The target is a DUF1601 domain-containing protein from Coxiella burnetii.

Target sequence: MGFNIFLIPIQCAIAKNVERLNPQGIANTLWTLATMNVRRRELEVQGLSDRLLDAVYYNAEQFNSQDIANTLWALAAMGMRWRELEEQGLSDRLLPRLKFF

Starting nanobody, numbered sequentially along the chain: QVQLVESGGGLVQAGGSLRLSCAASGFTISTHNMYWYRQAPGKEREWVAAITRRKGTARYADSVKGRFTISRDNAKNTVYLQMNSLKPEDTAVYYCNVFTIDPSGYFRSYWGQGTQVTVSA

Co-folded model of the target and the binder:
Amino acid sequence: MGFNIFLIPIQCAIAKNVERLNPQGIANTLWTLATMNVRRRELEVQGLSDRLLDAVYYNAEQFNSQDIANTLWALAAMGMRWRELEEQGLSDRLLPRLKFF
Amino acid sequence: QVQLVESGGGLVQAGGSLRLSCAASGFTISTHNMYWYRQAPGKEREWVAAITRRKGTARYADSVKGRFTISRDNAKNTVYLQMNSLKPEDTAVYYCNVFTIDPSGYFRSYWGQGTQVTVSA
């Protein structure tokens, strides 16, 4: 997949504001990117994939069931593998929330 | 208290090399994603490299891939950026960055003071 120049302003805005997103904002951002067909590789060229995963990592305990569902769906739709989530410790943060559902 | 202190910048001729250090305190770097950013005069800060928590997978912006290497020494709690084949376009202030939880329990970003890299033709 080639570089999508129309996504650059959106990626820049997300990078500047990621630390200000609440849990719903994080989940909605990921869901929106996935529905726009943004692939993980496109986010990686701006370092944004790791920063969004960081935001999920630190906010996972505050996610409701919809946030978790939207986040997991979006990560899968963008091409993220479960093994990659495990390597960054995200499975440890998200699995306890899944057990309540 | 989280602190990041960058060092190792300087003036170097094009084609030269520099190694930047980011000494971290107040947290353990092996459990955090660590980032390098840079900002040239009159430009927005841009991402350069990242090293992921735990496994330490390295990632790079396309503009530096193949020339820069991020690494860490967990015993010294220090992140490095080895910069080879430097170009005048690499001239910038380089910043180390981490996301973590502040004392109030909120997710936030911490930045160092920066270290100047100047690459002359």
């Amino acid at each position: 997949m080639g570089f999508n120049i129309f996504l650059i302003p959106i990626q820049c805005a997300i990078a500047k504001n990621v630390e200000r997103l609440n849990p719903q904002g994080i989940a909605n951002t990921l869901w929106t990117l996935a529905t726009m067909n943004v692939r993980r590789r496109e986010l990686e060229v701006q370092g944004l994939s790791d920063r969004l995963l960081d935001a999920v990592y630190y906010n996972a305990e505050q996610f409701n069931s919809q946030d978790i569902a939207n986040t997991l769906w979006a990560l899968a739709a963008m091409g993220m593998r479960w093994r990659e989530l495990e390597e960054q410790g995200l499975s440890d943060r998200l699995l306890p929330r899944l057990k309540f559902f | 208290q989280v602190q990041l202190v960058e060092s190792g910048g300087g003036l170097v001729q094009a084609g030269g090399s520099l190694r930047l250090s980011c000494a971290a305190s107040g947290f353990t770097i092996s459990t955090h994603n660590m980032y390098w950013y840079r900002q040239a005069p009159g430009k927005e800060r841009e991402w350069v490299a990242a090293i992921t928590r735990r496994k330490g997978t390295a990632r790079y912006a396309d503009s530096v891939k193949g020339r820069f290497t991020i690494s860490r020494d967990n015993a010294k709690n220090t992140v490095y950026l080895q910069m080879n084949s430097l170009k005048p376009e690499d001239t910038a202030v380089y910043y180390c960055n981490v996301f973590t939880i502040d004392p109030s329990g909120y997710f936030r970003s911490y930045w160092g003071q920066g270290t100047q890299v100047t690459v002359s033709a």

Nothing here is measured in a lab, so every structure and every effect is a computed prediction.

## Step 1: positions 33 and 108

Problem: The binder's N33, in CDR1, hydrogen-bonds to target D54 and Q88, while R108 in CDR3 only grazes target E19. What happens with N to Y at position 33 and R to F at position 108?

Solution: The variant ranks lower, so the starting design remains the parent. The nanobody docks differently, with Y33 against target C12 and K16 and F108 making no stable contact. A bulky ring may not fit the small polar site that N33 occupies.

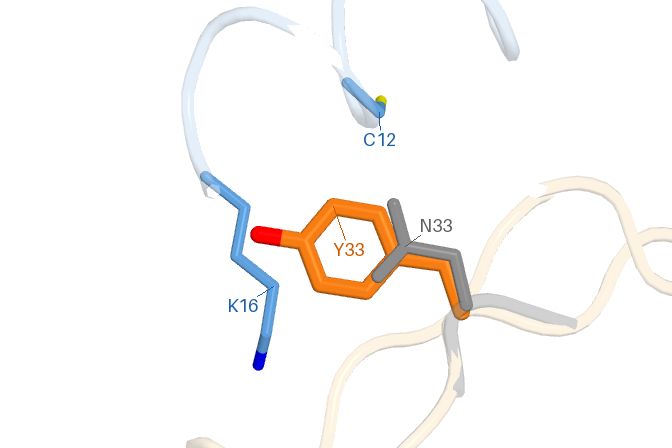
N to Y at position 33 by target C12 and K16, with the old binder laid onto the new pose (old side chain gray, new orange, target blue). Throughout, dashed lines are the polar contacts of just the one model drawn; the text follows the consensus of the predictions, so the two can differ.

## Step 2: positions 99 and 107

Problem: In CDR3, F99 rests on target V18, R51 and D54, and its backbone hydrogen-bonds to target Y58. F107 covers target E19, A55 and Y58. How do F to Y at position 99 and F to D at position 107 fare?

Solution: Computed binding goes down sharply, with no reliable pose, and the parent stays. Both substitutions add polarity to greasy contacts, and D107 would probably clash in charge with target E19.

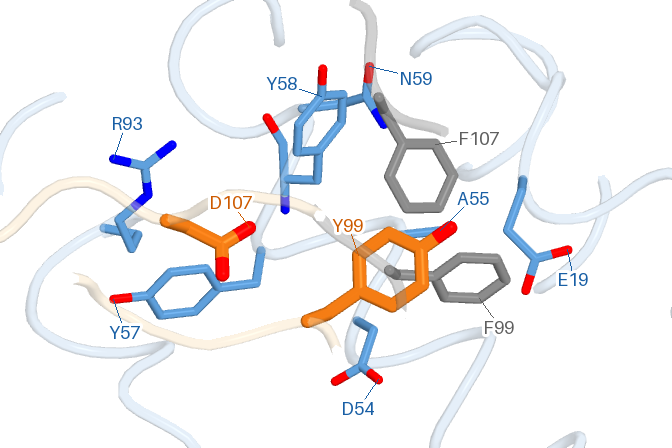
F to Y at position 99 and F to D at position 107, with target E19, D54, A55 and Y58.

## Step 3: positions 55, 97 and 109

Problem: K55 in CDR2 forms a salt bridge with target E87. In CDR3, N97 hydrogen-bonds to target R51 and S109 touches target E19. What follows from K to N at position 55, N to K at position 97 and S to K at position 109?

Solution: The predicted effect is negative, and the parent stands. N55 hydrogen-bonds to target E87, but K109 has no lasting contact. K97 pairs with target E19 while sitting near the positive R51, a possible repulsion. The framework's E44 also loses its salt bridge to target K16.

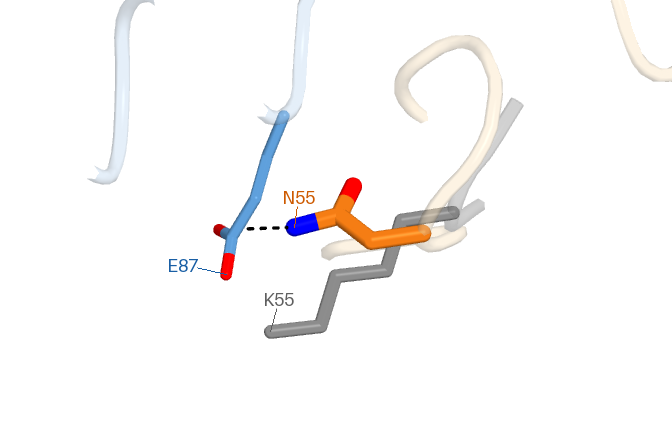
K to N at position 55, beside target E87.

## Step 4: positions 55 and 101

Problem: K55 pairs with target E87, and I101 in CDR3 leans on target Y58. What about K to D at position 55 with I to F at position 101?

Solution: This pair is expected to hurt badly and is dropped. No dependable pose emerges. D55 may repel target E87, or F101 may be too large for its place.

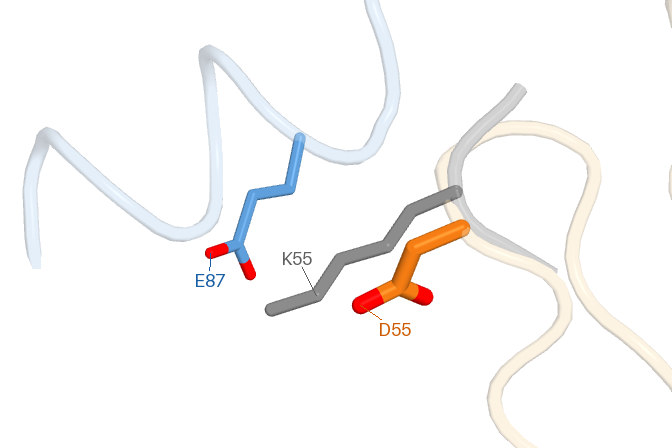
K to D at position 55, with target E87.

## Step 5: positions 99 and 100

Problem: F99 lies against target V18, R51 and D54, while its neighbor T100 just brushes target Y58. What comes of F to L at position 99 and T to D at position 100?

Solution: The variant is predicted to bind better and becomes the parent. L99 keeps the same contacts, including the backbone hydrogen bond to target Y58, and D100 stays peripheral. The contacts don't explain the gain, though a smaller hydrophobic side chain might fit more easily.

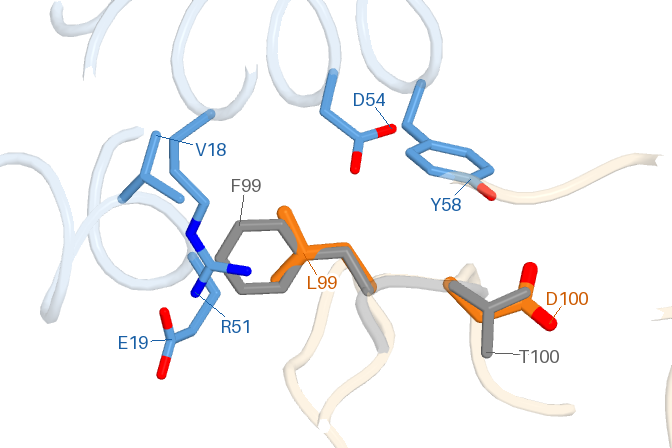
F to L at position 99 and T to D at position 100, with target V18, R51, D54 and Y58.

## Step 6: positions 35 and 54

Problem: Y35 in CDR1 lies on target R51 and hydrogen-bonds to target D54 and the backbone of D50. R54 in CDR2 touches target G89 and pairs with D92. What do Y to L at position 35 and R to A at position 54 do?

Solution: The design ranks far lower, lacks a trustworthy pose and is discarded. Neither new side chain can form hydrogen bonds or salt bridges, so two polar anchors presumably go at once.

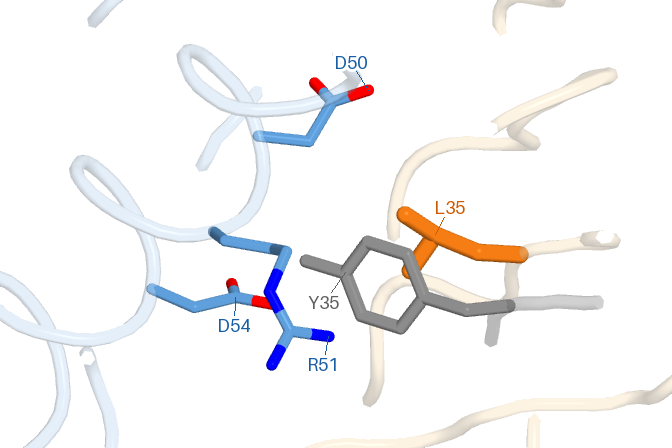
Y to L at position 35, with target D50, R51 and D54.

## Step 7: positions 33 and 99

Problem: N33 touches target D54 and hydrogen-bonds to Q88, and L99 sits on target V18, R51 and D54. How does the parent respond to N to D at position 33 and L to M at position 99?

Solution: Computed binding goes down, and the parent is kept. M99 preserves the leucine's contacts and adds target E19. D33 loses the bond to target Q88 and puts a negative charge beside D54, making it the likelier cause.

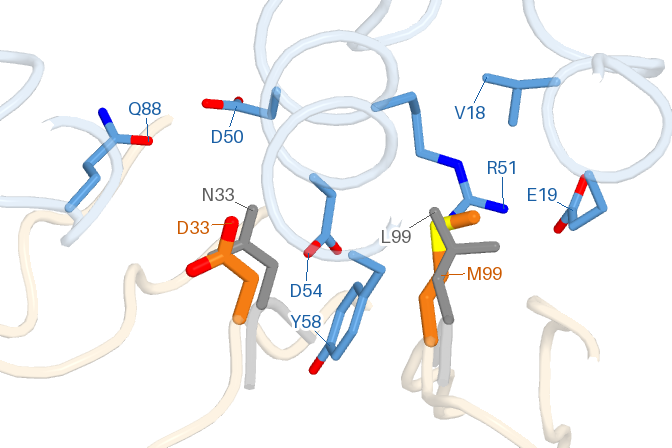
L to M at position 99 and N to D at position 33, with target V18, E19, R51, D54 and Q88.

## Step 8: positions 54 and 109

Problem: The binder's R54 reaches target G89 and D92, and S109 rests on target E19. What is the effect of R to K at position 54 and S to D at position 109?

Solution: It is strongly negative in the prediction, so neither is kept. K54 still pairs with target D92 but leaves G89. D109 gains a salt bridge to target R51, yet lies near the negative E19, which may outweigh that gain.

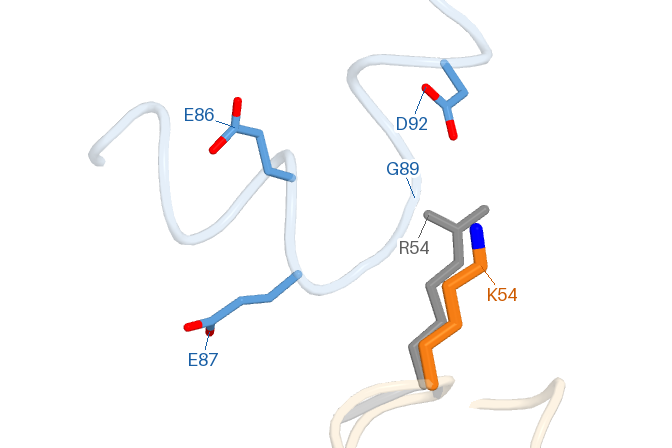
R to K at position 54, with target E87, G89 and D92.

## Step 9: positions 53 and 54

Problem: R53 in CDR2 pairs with target D54, lies along Y57 and Q88, and hydrogen-bonds to the Q88 backbone. The binder's R54 pairs with target D92. Where do R to N at position 53 and R to K at position 54 lead?

Solution: The variant ranks lower, leaving the parent in place. N53 holds only target Q88, and K54 shifts to target E87. Both salt bridges disappear, suggesting that arginine's reach and charge suit this acidic surface.

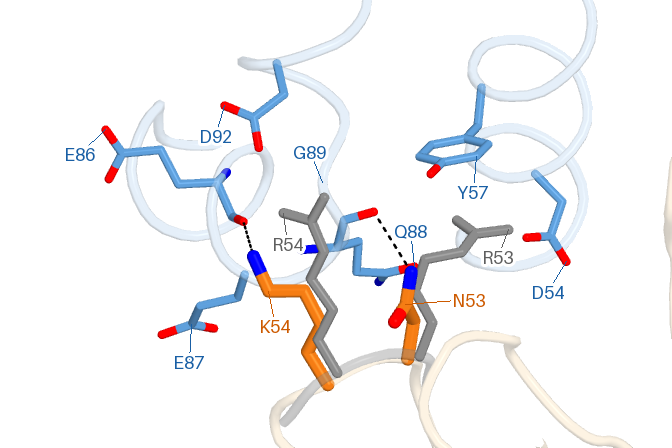
R to N at position 53 and R to K at position 54, with target D54, Y57, E87, Q88 and D92.

## Step 10: positions 53 and 57

Problem: R53 spans target D54, Y57 and Q88, whereas T57, also in CDR2, hardly meets target E87. What happens with R to G at position 53 and T to I at position 57?

Solution: Predicted binding falls steeply, no pose is convincing, and the parent carries on. Glycine removes a well-connected side chain and may loosen the loop, although I57 could contribute too.

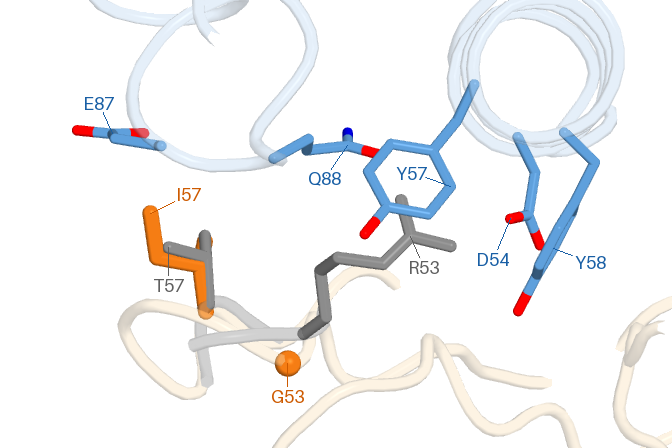
R to G at position 53 and T to I at position 57, laid onto the parent's pose, with target D54, Y57, E87 and Q88.

## Step 11: positions 33 and 35

Problem: N33 and Y35 both contact target D54. N33 also bonds to target Q88, and Y35 to the target's D50 backbone. How do N to H at position 33 and Y to N at position 35 fare?

Solution: They are predicted to bind much worse, without a reliable pose, and are set aside. Polarity alone seems insufficient: N35 is probably too short to replace tyrosine, and H33 may crowd its site.

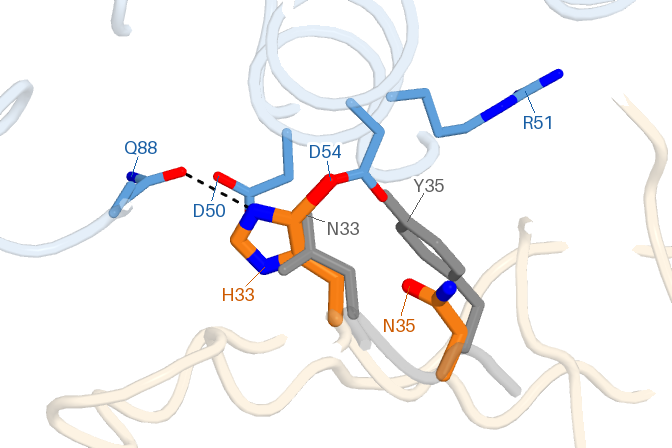
N to H at position 33 and Y to N at position 35, with target D50, R51, D54 and Q88.

## Step 12: positions 50, 101 and 107

Problem: A50 in CDR2 skims target D50. I101 touches target Y58, and F107 covers target V18, E19, A55 and Y58. What results from A to P at position 50, I to L at position 101 and F to L at position 107?

Solution: The trio ranks higher and forms the new parent. P50 remains marginal, L101 keeps target Y58, and L107 keeps all its partners except V18. The framework's W47 gains a backbone hydrogen bond to target Q46, while the binder's T52 leaves target Q88. The leucines may fit better, or proline may steady the backbone, but their contributions can't be separated.

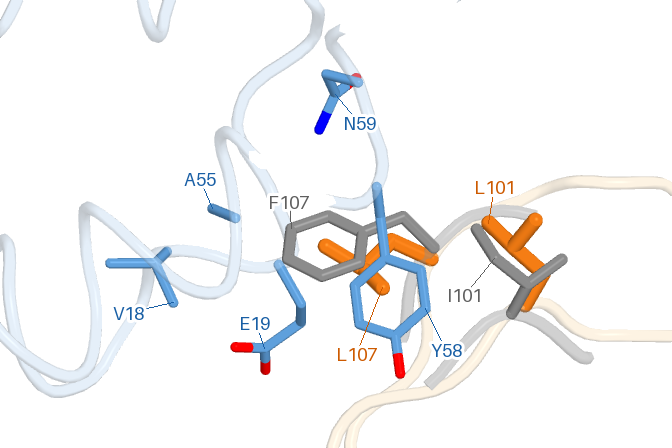
F to L at position 107 and I to L at position 101, with target V18, E19, A55 and Y58.

## Step 13: positions 35, 59 and 100

Problem: Y35 contacts target D50, R51 and D54. R59 in CDR2 pairs with target E44 and D50, close to R40, and D100 grazes target Y58. What about Y to R at position 35, R to W at position 59 and D to L at position 100?

Solution: The combination is expected to hurt, and the parent holds. R35 pairs with target D50 and D54 but sits beside the positive R51. W59 touches target D50 without either salt bridge, and L100 stays peripheral. Repulsion and lost charge pairs plausibly offset the new bonds.

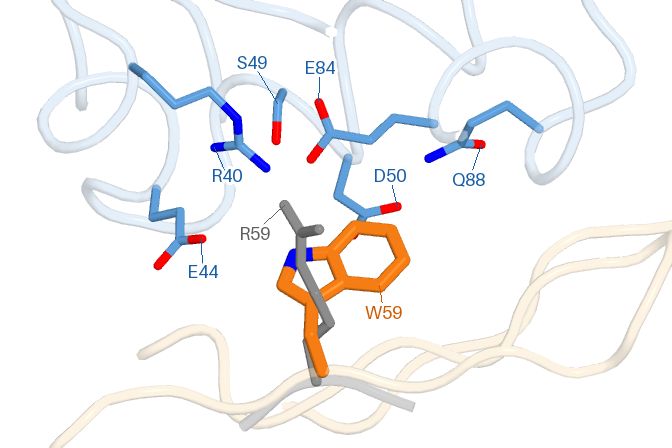
R to W at position 59, with target R40, E44 and D50.

## Step 14: positions 99 and 101

Problem: L99 lies on target R51 and D54, and L101 on target Y58. What do L to R at position 99 and L to N at position 101 bring?

Solution: Computed binding goes down a long way, so both leucines stay. R99 pairs with target D54 but crowds the like-charged R51, and N101 nearly lets go of target Y58. The binder's Y35 also loses its hold on target R51 and its bond to the D50 backbone. This patch seems to prefer nonpolar partners.

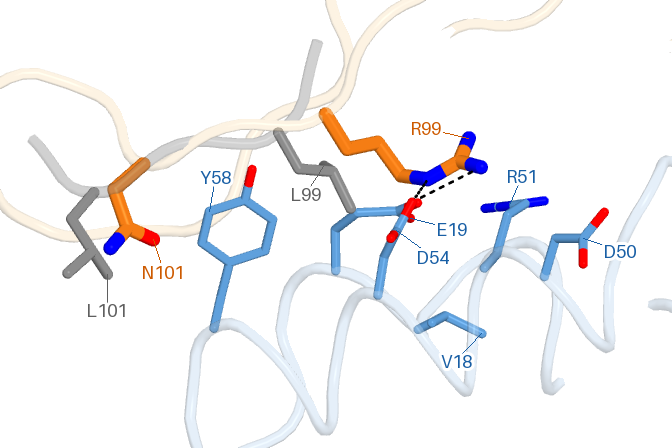
L to R at position 99 and L to N at position 101, with target R51, D54 and Y58.

## Step 15: positions 99 and 100

Problem: L99 touches target R51 and D54, with D100 at the edge of target Y58. What happens on restoring the starting residues, L to F at position 99 and D to T at position 100?

Solution: The reversal ranks far lower and is dropped, in agreement with step 5. F99 adds target V18 and E19, and T100 remains marginal. However, the binder's Y35 slips off target R51, and L107 and S109 leave target E19. The larger ring may displace its neighbors, though losing D100 could also matter.

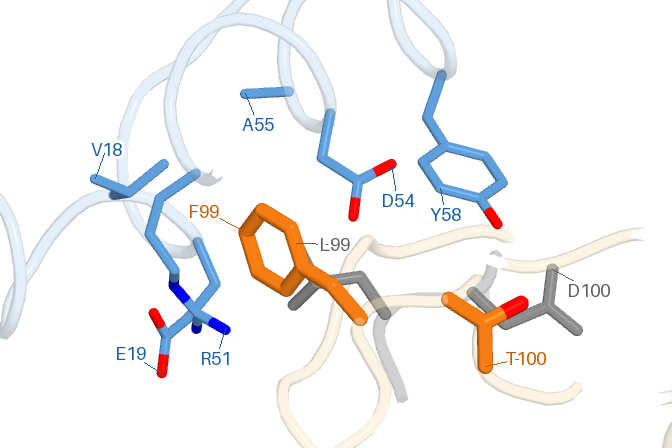
L to F at position 99 and D to T at position 100, with target V18, E19, R51, D54 and Y58.

## Step 16: positions 101, 107 and 108

Problem: L101 and L107 share target Y58, L107 also meets target E19 and A55, and R108 brushes target E19. How do L to I at position 101, L to F at position 107 and R to T at position 108 compare?

Solution: They are predicted to bind worse, and the parent is retained. I101 keeps target Y58, F107 adds target V18, and T108 hardly engages. These contacts don't account for the drop. It fits a preference for the leucines, but T108 clouds the comparison.

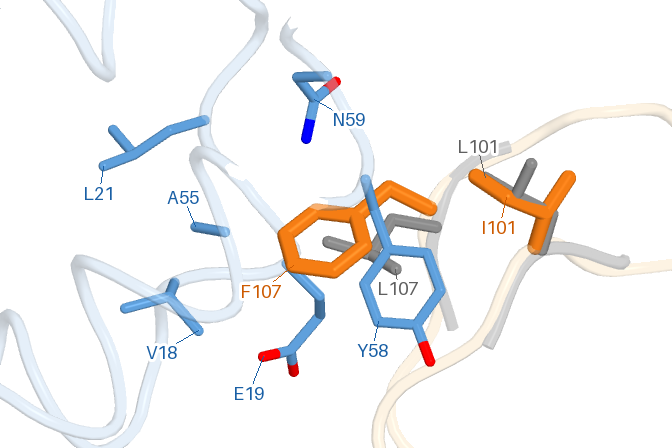
L to F at position 107 and L to I at position 101, with target V18, E19, A55 and Y58.

## What this target wants

The best design comes from step 12 and carries P50, L99, D100, L101 and L107. It ranks far higher than the start, and its predicted interface is moderately confident.

Final sequence: QVQLVESGGGLVQAGGSLRLSCAASGFTISTHNMYWYRQAPGKEREWVAPITRRKGTARYADSVKGRFTISRDNAKNTVYLQMNSLKPEDTAVYYCNVLDLDPSGYLRSYWGQGTQVTVSA

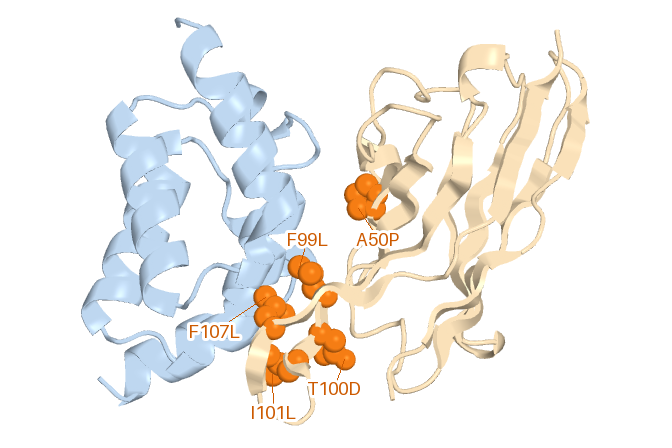
The final complex, with the target pale blue, the binder pale orange and side chains that differ from the start as orange spheres.

The predictions favor a neutral, polar center against target D50, R51, D54 and Q88: a small amide at binder position 33, tyrosine's ring and hydroxyl at 35, and Y37 and N97 hydrogen-bonding to target R51. Around it, they favor arginines at binder positions 53, 54 and 59, reaching the target's D54, D92, and E44 and D50, respectively.

In CDR3, they favor leucines at 99, 101 and 107 over the target surface formed by R51, D54, A55, Y58 and E19. P50 and D100 accompany the gains, but neither is tested alone.

The predictions argue against rings at binder positions 33 and 99, polar replacements for the leucines, and shortening Y35 or the CDR2 arginines. They also disfavor new charges near target E19, R51 and D54, where a side chain that gains a salt bridge tends to meet a like charge as well.